Researcher: The binder covers a surface of strands, loops and a short helix on a WYL domain-containing protein from Brevibacillus. It is an antibody Fv, numbered sequentially along each chain.

Target: MKYRCAPRVHVRVRDMFDPQTIETAPNGEMTVRTTMADDEWLTGMLLSYGDSVQVLAPDFIRQRIADTAKKMLACYETDQKR

Starting design: VH: EVQLVESGGGLVQPGGSLRLSCAASGFTFSSYPMNWVRQAPGKGLEWVSYILYDGSNTYYADSVKGRFTISRDNAKNSLYLQMNSLRAEDTAVYYCARVLVVGEEEGINGGLDYWGQGTLVTVSS VL: DIVMTQSPLSLPVTPGEPASISCRSSQSLLSSDGYTFLDWYLQKPGQSPQLLIYLASNRLSGVPDRFSGSGSGTDFTLKISRVEAEDVGVYYCMQMTETVTFGQGTRLEIK

Modeller: Every structure and every change in binding here is a computed prediction, unconfirmed by measurement. Initially, both antibody chains surround the target's Thr24 to Asn27 stretch. The heavy chain also reaches target His10 and Arg14, and the light chain reaches Arg4.

Researcher: What does light-chain aspartate 33 to glutamate, in CDR-L1, do?

Modeller: The predicted effect is neutral. Aspartate forms a salt bridge with target Arg4 but sits near the like-charged Glu29. Glutamate only grazes target Ala6 and Pro7, so losing the attraction may be offset by escaping the repulsion. The starting design remains the incumbent.

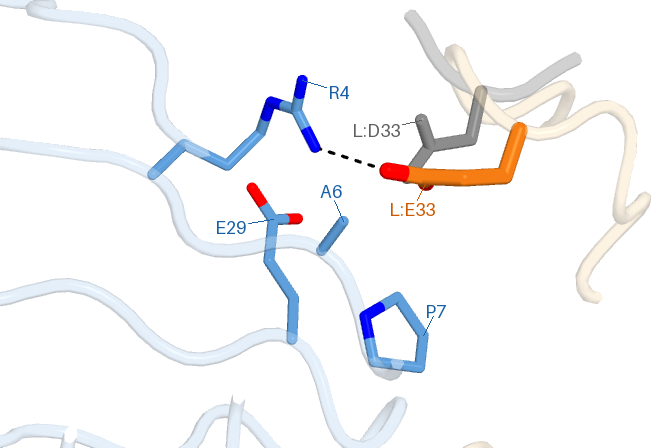
Light-chain aspartate 33 to glutamate near target Arg4, Ala6, Pro7 and Glu29, with the old side chain gray, the new one orange and target residues blue. Each close-up shows one of several predicted models, with close polar atoms joined by dashes; only those that persist from model to model count as bonds in the text.

Researcher: And heavy-chain glycine 107 to serine with light-chain phenylalanine 37 to histidine?

Modeller: Their predicted effect is negative. In the incumbent, the CDR-H3 glycine brushes target Gly28 and the phenylalanine lies against Asn27. The mutant has no reliable modelled placement, so its contacts cannot show which mutation matters.

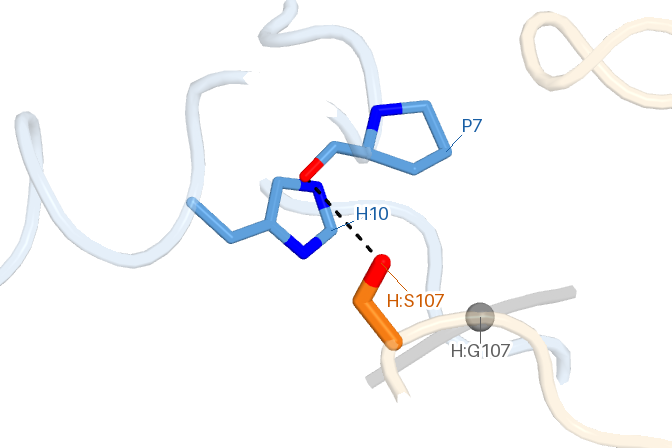
Heavy-chain glycine 107 to serine, with target Pro7 and His10.

Researcher: What about heavy-chain asparagine 57 to leucine with light-chain valine 100 to alanine?

Modeller: Negative, by the prediction. The CDR-H2 asparagine hydrogen-bonds to the backbone of target Thr24, which leucine's side chain cannot do, and alanine offers less bulk where valine meets Pro26. The mutant's position is uncertain, so these are only possible causes.

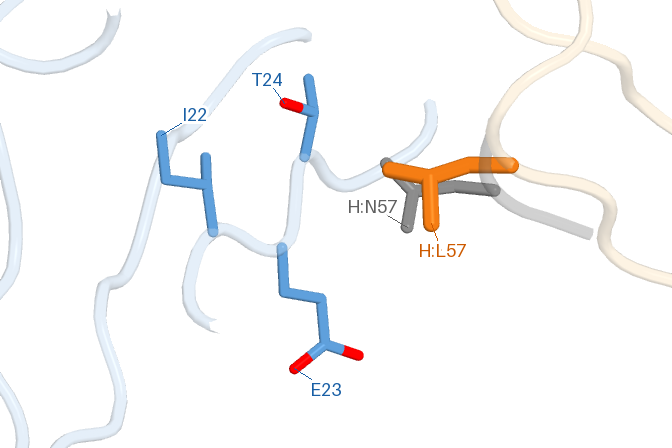
Heavy-chain asparagine 57 to leucine, with target Ile22, Glu23 and Thr24.

Researcher: Take heavy-chain tyrosine 53 to valine, tyrosine 59 to lysine and asparagine 109 to glutamine, plus light-chain serine 31 to asparagine.

Modeller: The combination has a negative predicted effect. The heavy-chain residues it replaces hydrogen-bond to target Arg14, the Thr24 backbone and the Pro26 backbone, respectively, while the serine hardly reaches Glu29. Disturbing several anchors may be costly, but no dependable complex emerges to check.

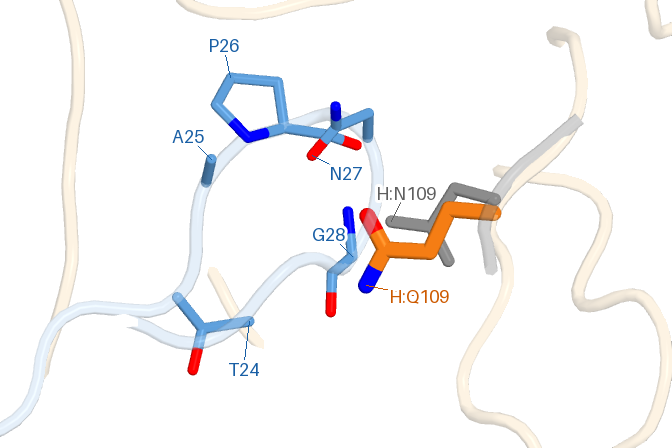
Heavy-chain asparagine 109 to glutamine, overlaid on the incumbent's pose beside target Thr24 to Gly28.

Researcher: How about heavy-chain asparagine 57 to serine, with light-chain serine 31 to histidine, serine 32 to arginine and phenylalanine 37 to glutamine?

Modeller: The predicted effect is again negative. This replaces hydrogen-bond partners of target Thr24 and Arg4, along with the ring against Asn27. The new contacts cannot be modelled with confidence, and no single mutation can be blamed.

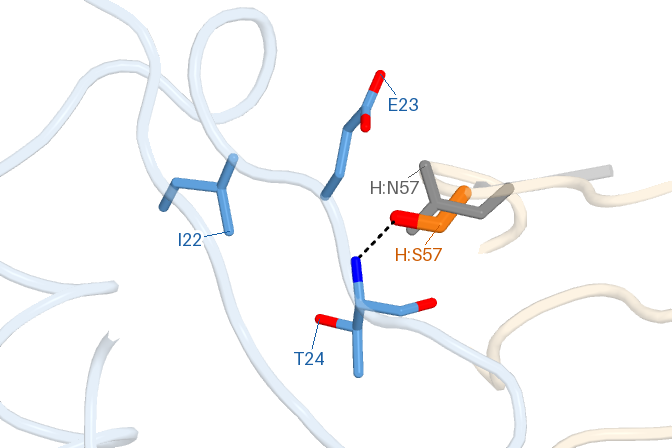
Heavy-chain asparagine 57 to serine, with target Ile22, Glu23 and Thr24.

Researcher: What happens with light-chain serine 32 to lysine?

Modeller: The predicted effect is positive, making this the incumbent. Serine's hydrogen bond to target Arg4 gives way to packing against that residue. Both lysine and arginine carry positive charge, so any benefit presumably comes from contact along their long carbon chains.

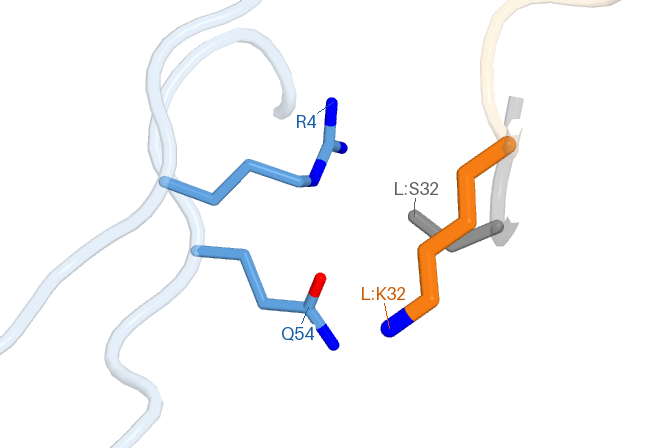
Light-chain serine 32 to lysine, with target Arg4 and Gln54.

Researcher: And heavy-chain glycine 107 to proline?

Modeller: That has a negative predicted effect. Glycine skims target His10 and Gly28, and proline adds only a light touch on Pro7. Heavy-chain Glu106 gains packing on Pro7, while heavy-chain Tyr59 loses it on Thr24. The loop may need glycine's backbone freedom.

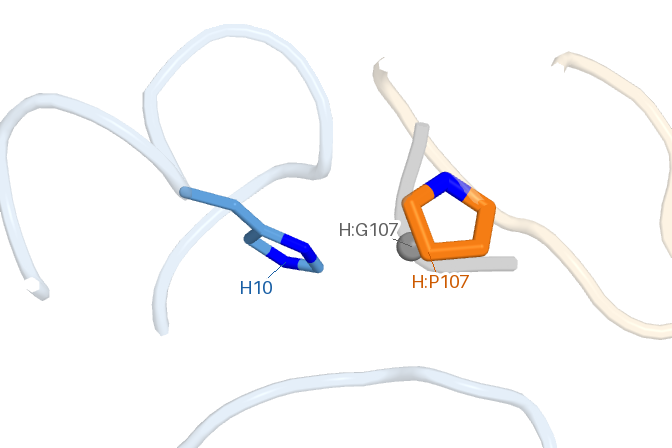
Heavy-chain glycine 107 to proline, with target His10.

Researcher: What does light-chain phenylalanine 37 to tyrosine give?

Modeller: A negative predicted effect, with no trustworthy placement on the target. The ring resting on target Asn27 gains only a hydroxyl, so this spot may tolerate little extra bulk or polarity. That would fit the mutants carrying histidine or glutamine here, though they include other mutations.

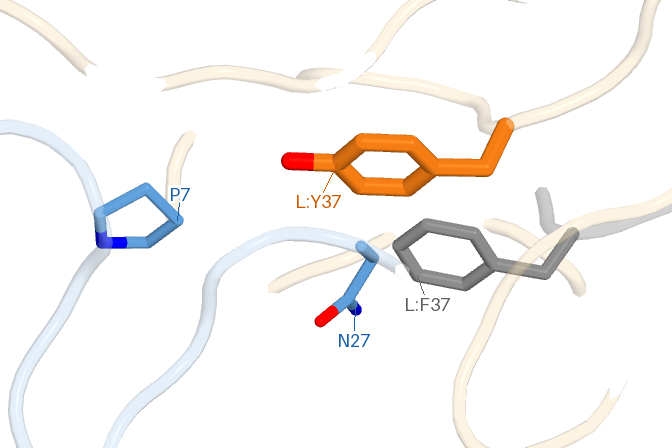
Light-chain phenylalanine 37 to tyrosine, with target Pro7 and Asn27.

Researcher: And heavy-chain tyrosine 59 to phenylalanine?

Modeller: Its predicted effect is neutral, so the incumbent stays. The hydrogen bond to the target's Thr24 backbone disappears, but the ring still covers Thr24, Ala25 and Pro26 and now reaches Glu23. The hydroxyl appears dispensable while that packing holds.

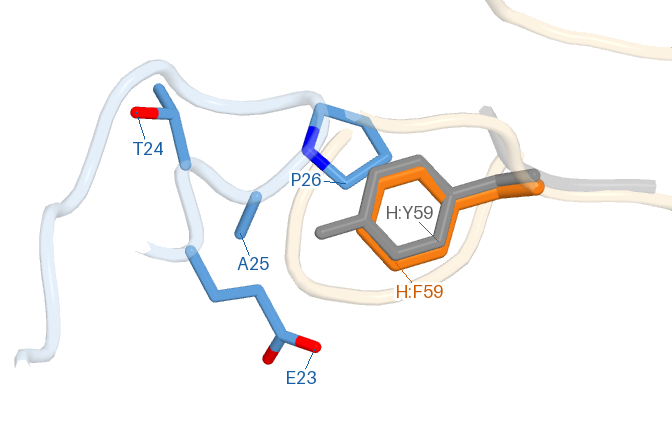
Heavy-chain tyrosine 59 to phenylalanine, with target Glu23 to Pro26.

Researcher: Consider heavy-chain tyrosine 50 to tryptophan, leucine 52 to glycine, tyrosine 59 to serine and glutamate 105 to leucine.

Modeller: Together, the predicted effect is negative. Tryptophan extends tyrosine's contact with target Pro26 to Thr24 and Ala25, and heavy-chain Asn57 gains a hydrogen bond to Thr24. However, position 52 leaves Thr24, position 105 leaves target Arg8, and serine scarcely reaches Pro26. The lost packing probably outweighs the gains.

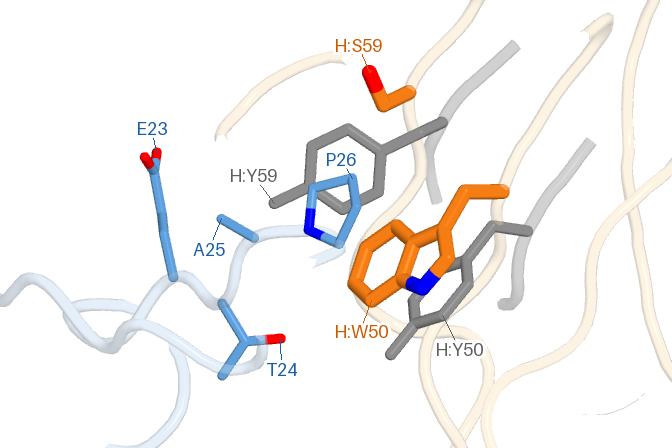
Heavy-chain tyrosine 59 to serine and tyrosine 50 to tryptophan, with target Glu23 to Pro26.

Researcher: What about light-chain aspartate 33 to phenylalanine?

Modeller: The predicted effect is positive, and this mutant becomes the incumbent. The salt bridge to target Arg4 goes, as does the repulsion from Glu29. The ring nestles among target Arg4, Cys5, Ala6, Glu29, Asp51, Ser52 and Val53, and its backbone hydrogen-bonds to Arg8. Filling this site seems worth more than the charge pair.

Light-chain Lys32 leaves Arg4, but new hydrogen bonds join heavy-chain Tyr50 to target Pro26, heavy-chain Glu106 to Arg8, and light-chain Ser31 to Glu29.

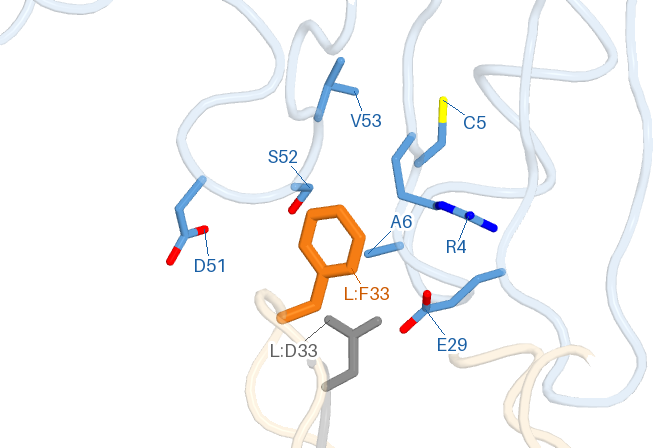
Light-chain aspartate 33 to phenylalanine, with target Arg4 to Ala6, Glu29 and Asp51 to Val53.

Researcher: And light-chain phenylalanine 33 to aspartate with leucine 60 to alanine?

Modeller: Here the predicted effect is negative. The salt bridge to target Arg4 returns, along with the repulsion from Glu29, while the ring's broad packing and those new hydrogen bonds vanish. Position 60, in CDR-L2, has no lasting target contact either way, which points to position 33 as the likely cause.

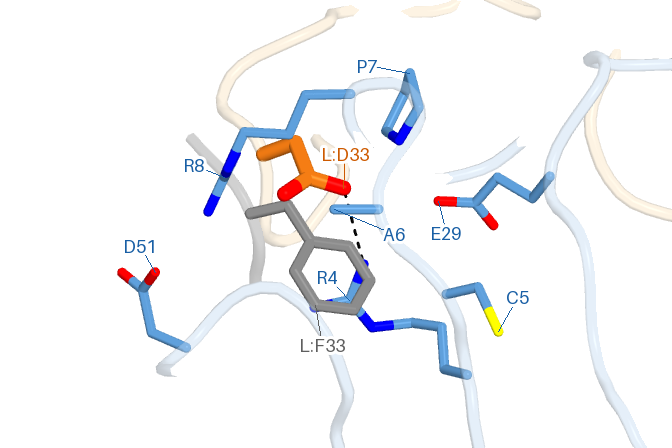
Light-chain phenylalanine 33 to aspartate, with target Arg4 to Arg8, Glu29 and Asp51.

Researcher: How does heavy-chain isoleucine 108 to threonine fare with light-chain methionine 96 to isoleucine?

Modeller: The pair has a positive predicted effect and is carried forward. Threonine loosens the contact with target Pro7. In CDR-L3, isoleucine keeps methionine's packing on target Pro26 and adds packing and a backbone hydrogen bond with Asn27. Heavy-chain Tyr53 engages target His10, although other hydrogen bonds to Pro26 and Asn27 are lost. The contacts do not separate the mutations' contributions.

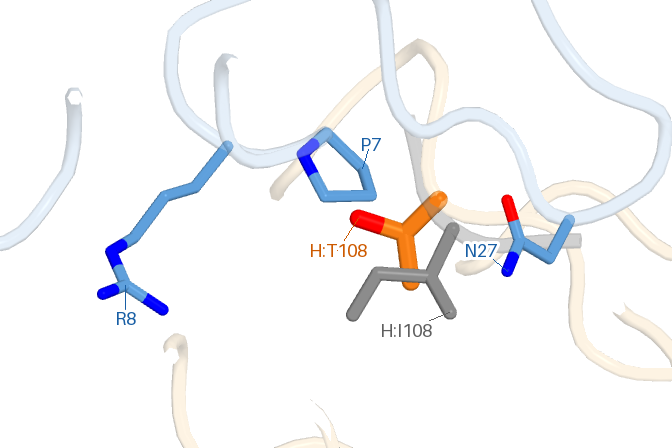
Heavy-chain isoleucine 108 to threonine, with target Pro7, Arg8 and Asn27.

Researcher: What about light-chain tyrosine 35 to tryptophan?

Modeller: The predicted effect is strongly negative. Tyrosine rests on target Pro7 and hydrogen-bonds to Arg8, whereas tryptophan only grazes Arg8. Heavy-chain Tyr53 also loses target His10, though heavy-chain Asp54 gains a salt bridge to Arg14. The larger ring may fit poorly and shift the interface.

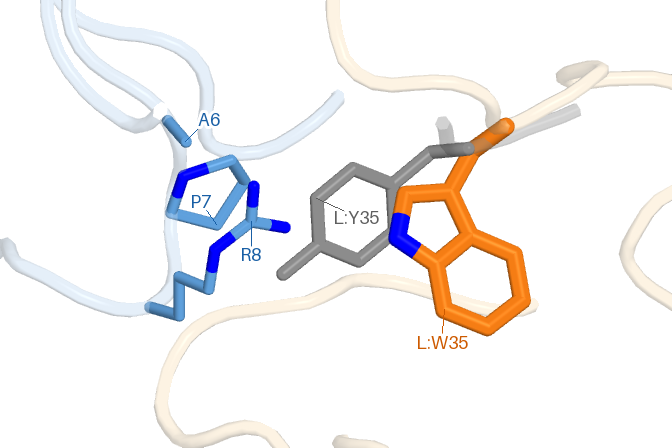
Light-chain tyrosine 35 to tryptophan, with target Ala6, Pro7 and Arg8.

Researcher: Take heavy-chain valine 101 to proline, with light-chain serine 31 to arginine, tyrosine 35 to glutamate and leucine 60 to alanine.

Modeller: Positive is the predicted effect, so all four enter the incumbent. Arg31 turns serine's hydrogen bond with target Glu29 into a salt bridge, and Glu35 trades tyrosine's contacts for a salt bridge with target Arg8. Each also lies near a like charge, target Arg4 and Glu29 respectively. Heavy-chain Asp54 pairs with target Arg14, while positions 101 and 60 make no sustained contact. Charge matching is a plausible explanation, but no mutation is isolated.

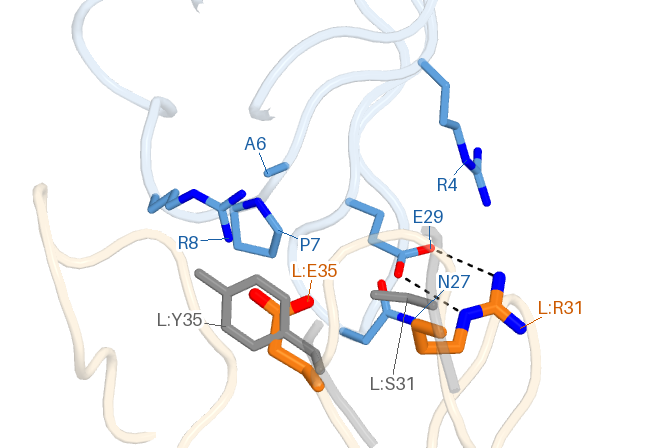
Light-chain tyrosine 35 to glutamate and serine 31 to arginine, with target Arg4, Arg8, Glu29 and their neighbours.

Researcher: And light-chain valine 100 to glycine?

Modeller: The predicted effect is neutral, leaving the incumbent in place. Valine by now only brushes target Pro26, which may be why removing it matters little. Light-chain Phe33 loses target Val53 and light-chain Ile96 loses its hydrogen bond to Asn27, without an evident cost.

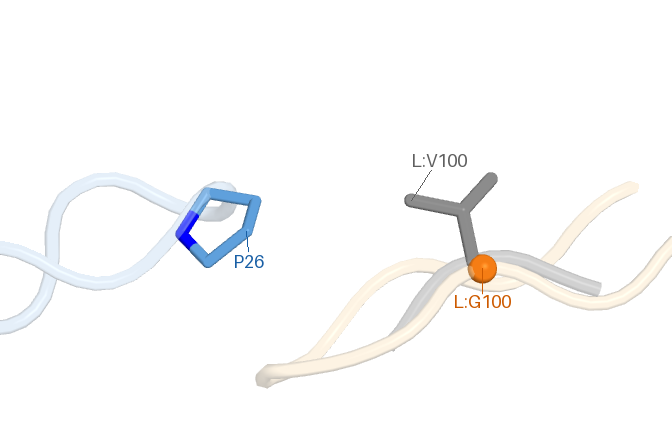
Light-chain valine 100 to glycine, with target Pro26.

Researcher: Which design is best overall?

Modeller: The one with heavy-chain Pro101 and Thr108 and light-chain Arg31, Lys32, Phe33, Glu35, Ala60 and Ile96. Its interface is confidently modelled, and its predicted binding is far better than the starting design's.

Final design: VH: EVQLVESGGGLVQPGGSLRLSCAASGFTFSSYPMNWVRQAPGKGLEWVSYILYDGSNTYYADSVKGRFTISRDNAKNSLYLQMNSLRAEDTAVYYCARVLPVGEEEGTNGGLDYWGQGTLVTVSS VL: DIVMTQSPLSLPVTPGEPASISCRSSQSLLRKFGETFLDWYLQKPGQSPQLLIYLASNRASGVPDRFSGSGSGTDFTLKISRVEAEDVGVYYCMQITETVTFGQGTRLEIK

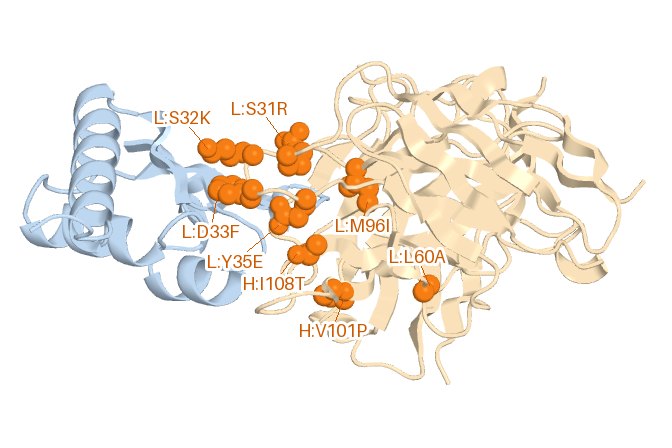
The whole final complex, with the target pale blue, the binder pale orange and side chains that differ from the start as orange spheres.

Researcher: So what does this target want from a binder?

Modeller: The predictions favor close packing around target Thr24 to Asn27, using heavy-chain Tyr50, Leu52 and a ring at 59, plus light-chain Phe37 and Ile96. Heavy-chain Asn57 and Asn109 supply hydrogen bonds to that stretch's backbone. Light-chain 33 does best with a hydrophobic ring between target Arg4 and Val53, with lysine preferred over serine at 32.

Nearby, the best model matches charges: light-chain Glu35 and Glu98 with target Arg8 and Arg4, heavy-chain Glu105 and Asp54 with target Arg12 and Arg14, and light-chain Arg31 with target Glu29. Heavy-chain Tyr53 holds target His10 and Arg14.

The predictions argue against tryptophan at light-chain 35, tyrosine at light-chain 37, proline at heavy-chain 107, and replacing several anchoring side chains at once.